The target was the HTH-type transcriptional regulator SarZ from Thermosipho.

Target sequence: MNKEDILKTIFSLVVNFVNFFQTNKVFSKMTTNEFYVFLFIALNKDVTMKECSQKLNLSKSTVTVIIDKLEHENLVKRKRSSKDRRKIFLILTKKGENIFHKFLEDFNKIVDYTISKIPDNELQIINKGFEYFIKNLGGEKK

Starting antibody Fv, with VH and VL each numbered sequentially: VH: EVTLKESGPALVKPTQTLTLTCTFSGFSLSTAGVIVGWIRQPPGKALEWLANILYDDSKDYNPSLKNRLTISKDTSKNQVVLTMTNMDPVDTATYYCARLGLGDKGVWGQGTMVTVSS VL: DIQMTQSPSSLSASVGDRVTITCLASEDIQKLLAWYQQKPGKAPKLLIYAADYLESGVPSRFSGSGSGTDYTLTISSLQPEDFATYYCQQLWGNPWTFGGGTKVEIK

All structures and outcomes described here were predicted computationally rather than measured.

## Variant 1: VH L54V and L102V

With VH L54V and L102V, the antibody was predicted to bind less tightly than the starting design. V54 in CDR-H2 still lay against target K60. In CDR-H3, however, L102 had touched target V65, D68 and K69, whereas the shorter valine reached only D68. This loss may have outweighed new packing between VH N52 and target S61. The starting design remained the current lead.

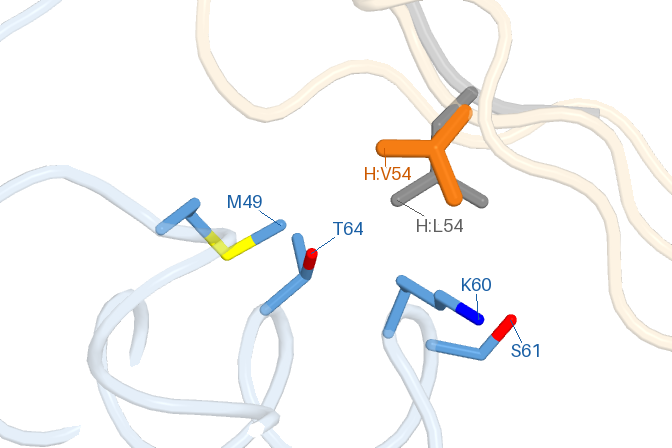
VH L54V near target M49, K60, S61 and T64, with the old side chain in gray, the new in orange and target residues in blue. In every panel, a dashed line is a polar contact in that particular model; a bond that most other predictions lack is treated as absent in the text.

## Variant 2: VH I35S and K105N

Pairing VH I35S with K105N gave a weaker predicted binder, which was set aside. I35 in CDR-H1 had rested against target T64, and K105 in CDR-H3 had formed a salt bridge with target D68. Neither replacement held a steady contact. Removing the positive charge near target R78 apparently did not compensate, nor did added packing of VH N52 and D60 against target S61.

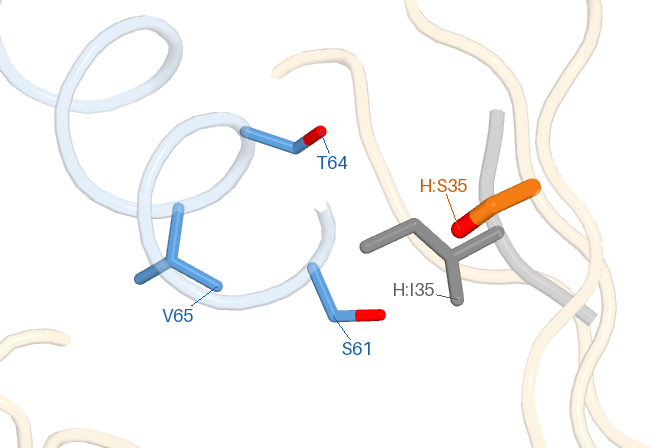
VH I35S beside target S61, T64 and V65.

## Variant 3: VH S30G

The predicted effect of VH S30G on binding, judged against the current lead, was neutral. This CDR-H1 residue hydrogen-bonded to target R80 through its backbone, and glycine did the same, which probably made the side chain dispensable. Serine was retained.

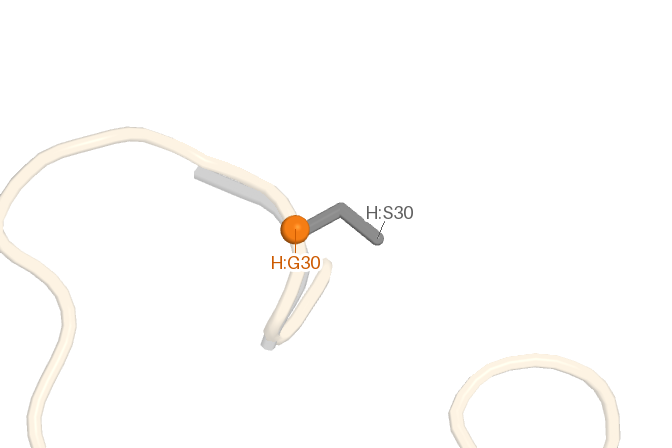
VH S30G, with no target residue near enough to be drawn.

## Variant 4: VL Q30I and W92G

With VL Q30I and W92G, the antibody was expected to bind far less well, and the pair was dropped. Q30 in CDR-L1 had touched target T31 and hydrogen-bonded to the backbone of T32 and N33. W92 in CDR-L3 had lain against target N33 and L58, its backbone bonded to T62. Isoleucine cannot form side-chain hydrogen bonds, a possible cause, but the variant could not be placed reliably on the target.

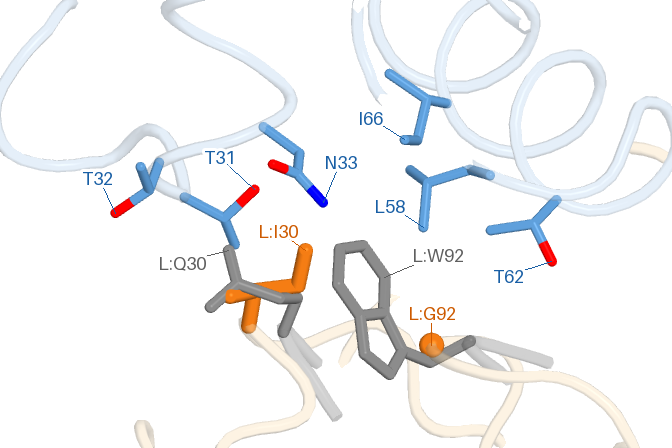
VL Q30I and W92G with target T31, T32, N33, L58, T62 and I66.

## Variant 5: VH L54Y

VH L54Y alone produced a much poorer predicted binder, so leucine stayed. L54 had sat against target K60, whereas the tyrosine variant had no dependable binding pose. A large, rigid ring may not have fitted the space that leucine occupied.

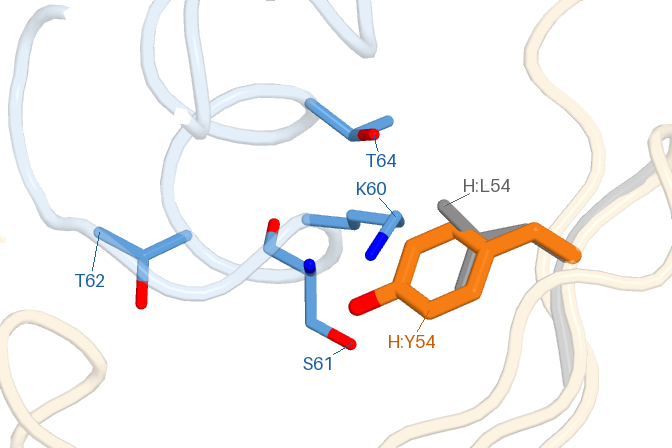
VH L54Y, laid onto the earlier design's pose, near target K60, S61, T62 and T64.

## Variant 6: VH A32G and VL Q30I

The computed effect of VH A32G with VL Q30I was a large reduction in binding, and neither was kept. The swaps removed a CDR-H1 methyl group that had met target R78 and I88, along with the polar glutamine beside target T31 to N33. The new complex was too uncertain to interpret. Q30I had now featured in two large losses, which cast suspicion on it without isolating it.

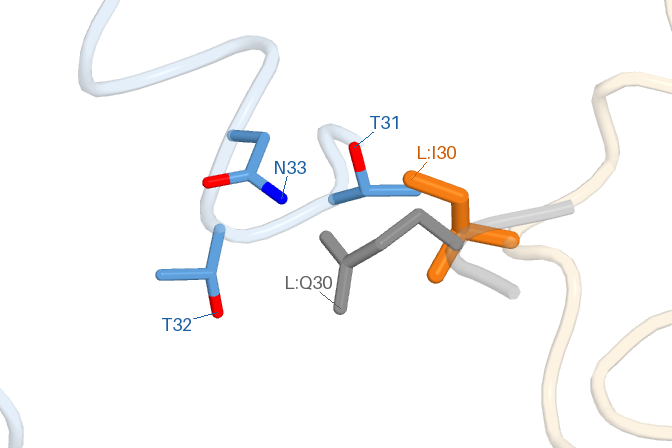
VL Q30I next to target T31, T32 and N33.

## Variant 7: VH I35M

With VH I35M, the antibody was predicted to bind more tightly. Isoleucine had contacted target T64, whereas methionine met target S61, and VH L54 gained a contact with target M49. The longer, unbranched side chain may have adapted more easily to this target helix while remaining hydrophobic. This variant became the current lead.

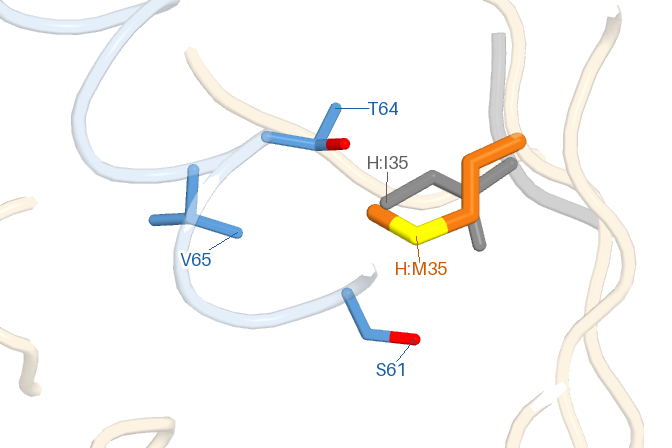
VH I35M alongside target S61, T64 and V65.

## Variant 8: VH L54F and VL K31L

Adding VH L54F and VL K31L yielded a far weaker predicted binder, which was discarded. In the current lead, L54 touched target M49 and K60, and K31 in CDR-L1 touched target T31. No trustworthy pose emerged for the variant. The result echoed L54Y and again suggested crowding by an aromatic ring, although K31L may have contributed.

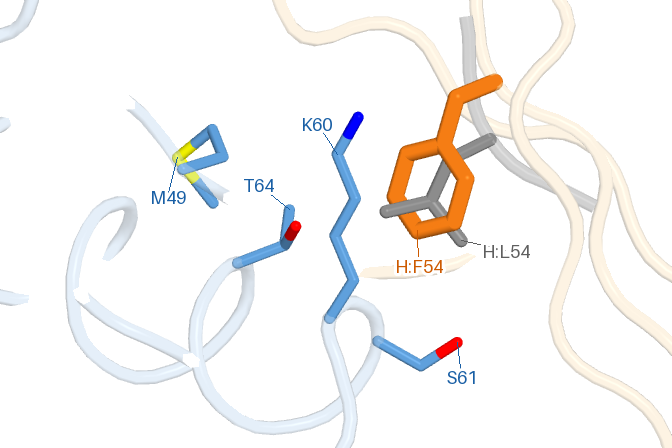
VH L54F among target M49, K60, S61 and T64.

## Variant 9: VH M35F and VL Q30N

Against the current lead, the modelled effect of VH M35F with VL Q30N was a steep fall in binding, and both were rejected. Phenylalanine replaced the flexible methionine at target S61 with a rigid ring, while asparagine shortened the side chain serving target T31 to N33. Either excess bulk or lost reach was plausible, but no reliable complex was available to distinguish them.

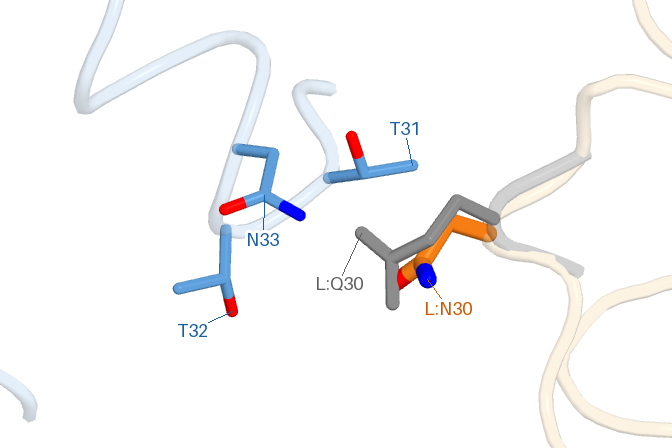
VL Q30N beside target T31, T32 and N33.

## Variant 10: VH L102F and VL W92G

With VH L102F and VL W92G, the antibody was expected to bind more strongly. F102 kept leucine's contacts with target D68 and K69, exchanged V65 for H72, and added a backbone hydrogen bond to D68. G92 lost tryptophan's packing and backbone bond, and only grazed target L58 and T62. Meanwhile, VL Q30 gained a hydrogen bond to target T31 and traded one to N33 for packing.

The ring may have covered the target helix better, or removing tryptophan may have let CDR-L1 settle, so neither swap could take sole credit. Both joined VH I35M in the current lead.

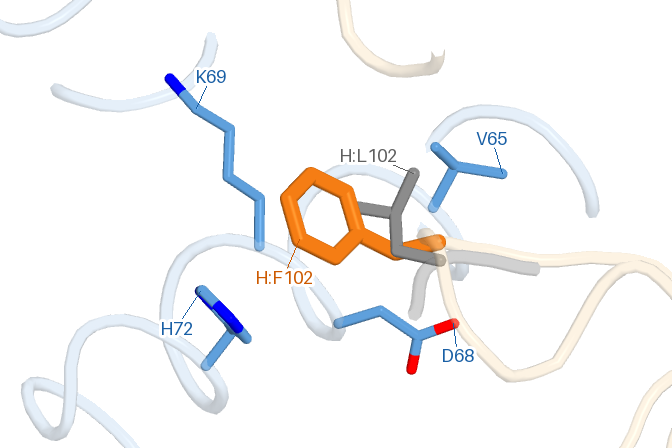
VH L102F with target V65, D68, K69 and H72.

## Variant 11: VH L54F and F102L

Combining VH L54F with the reversion F102L gave a much worse predicted binder, leaving the current lead unchanged. L54 had contacted target M49 and K60, and F102 target D68, K69 and H72, but their replacements could not be positioned with confidence. Because leucine at 102 had supported a defined pose before, the ring at 54 was the likelier cause.

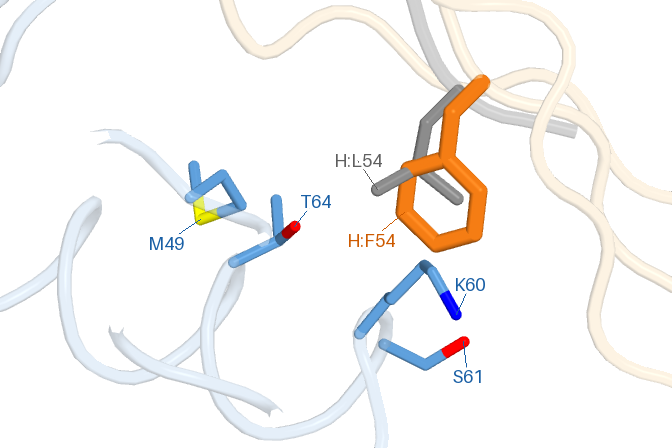
VH L54F near target M49, K60, S61 and T64.

## Variant 12: VH N52R and D56A

The predicted effect of VH N52R and D56A, both in CDR-H2, was a large loss of binding, and neither was adopted. N52 had hydrogen-bonded to target S61, whereas D56 only brushed target M49 and K50. The variant's pose was unresolved. A bulky arginine may have disrupted the S61 site, and both swaps made the loop more positive near the target's lysines.

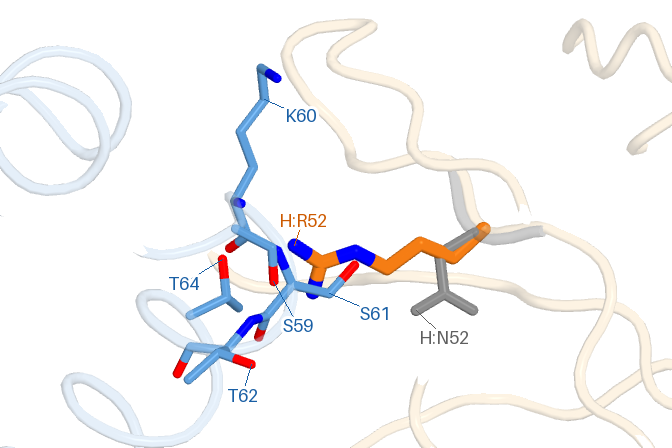
VH N52R, laid onto the earlier design's pose, with target S59, K60, S61, T62 and T64.

## Variant 13: VH F102L and VL Q30D

With VH F102L and VL Q30D, the antibody was predicted to bind much as before, so the current lead stood. L102 regained target V65 and lost H72, but kept the backbone bond to target D68, which therefore did not require phenylalanine. D30 preserved glutamine's hydrogen bonds to target T31 and the T32 and N33 backbone, and added one to N33. A shorter polar residue thus seemed workable, although opposing effects of the two swaps could have cancelled.

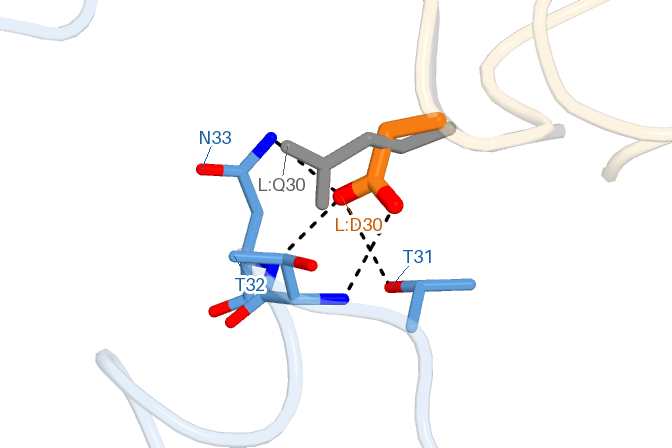
VL Q30D by target T31, T32 and N33.

## Variant 14: VL L32M and L91Q

VL L32M with L91Q was computed to be a neutral change and was not carried forward. In CDR-L1, M32 touched target T62 and V65 in addition to leucine's partner, I66. In CDR-L3, Q91 kept the backbone hydrogen bond to target T62. The extra packing may have been offset by VL Y53 losing contact with target H72.

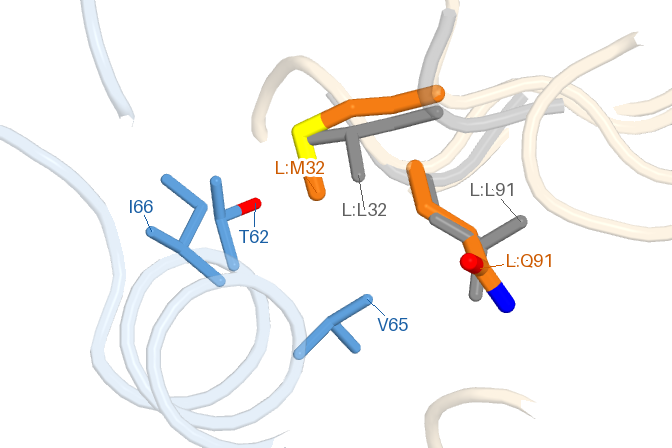
VL L32M and L91Q with target T62, V65 and I66.

## The final design and the target's preferences

The best design was variant 10, carrying VH I35M, VH L102F and VL W92G. It was predicted to bind far better than the starting design, with moderate confidence in its modelled interface.

Final sequence: VH: EVTLKESGPALVKPTQTLTLTCTFSGFSLSTAGVMVGWIRQPPGKALEWLANILYDDSKDYNPSLKNRLTISKDTSKNQVVLTMTNMDPVDTATYYCARLGFGDKGVWGQGTMVTVSS VL: DIQMTQSPSSLSASVGDRVTITCLASEDIQKLLAWYQQKPGKAPKLLIYAADYLESGVPSRFSGSGSGTDYTLTISSLQPEDFATYYCQQLGGNPWTFGGGTKVEIK

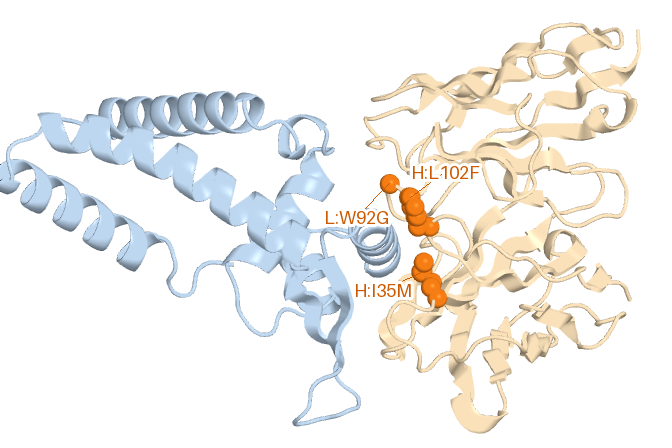
The whole final complex, with the target in pale blue, the binder in pale orange and side chains differing from the start as orange spheres.

The predictions favored a binder that covered the target helix from K60 to E73 with hydrophobic packing and well-placed polar groups. At one end, VH D60 formed a salt bridge with target K60, VH N52 and D60 hydrogen-bonded to target S61, and VL W96 and the VL L91 backbone bonded to target T62. Further along, VH K105 paired with target D68, while VL Y53 lay against target K69 and H72 and bonded to E73. On the flanks, VH A32 and Y55 met target I88, and VL Q30 held target T31 to N33.

The preferred side chains were a flexible methionine at VH 35, the only gain traced to a single swap, leucine at VH 54, and phenylalanine or possibly leucine at VH 102. VL 30 accommodated glutamine or aspartate as a hydrogen-bonding partner, and VL 92 did not need a bulky residue. The predictions argued most clearly against aromatic rings at VH 54. On the weaker evidence of paired swaps, they also disfavored serine or phenylalanine at VH 35, arginine at VH 52, valine at VH 102, loss of the VH K105 salt bridge, and isoleucine or asparagine at VL 30.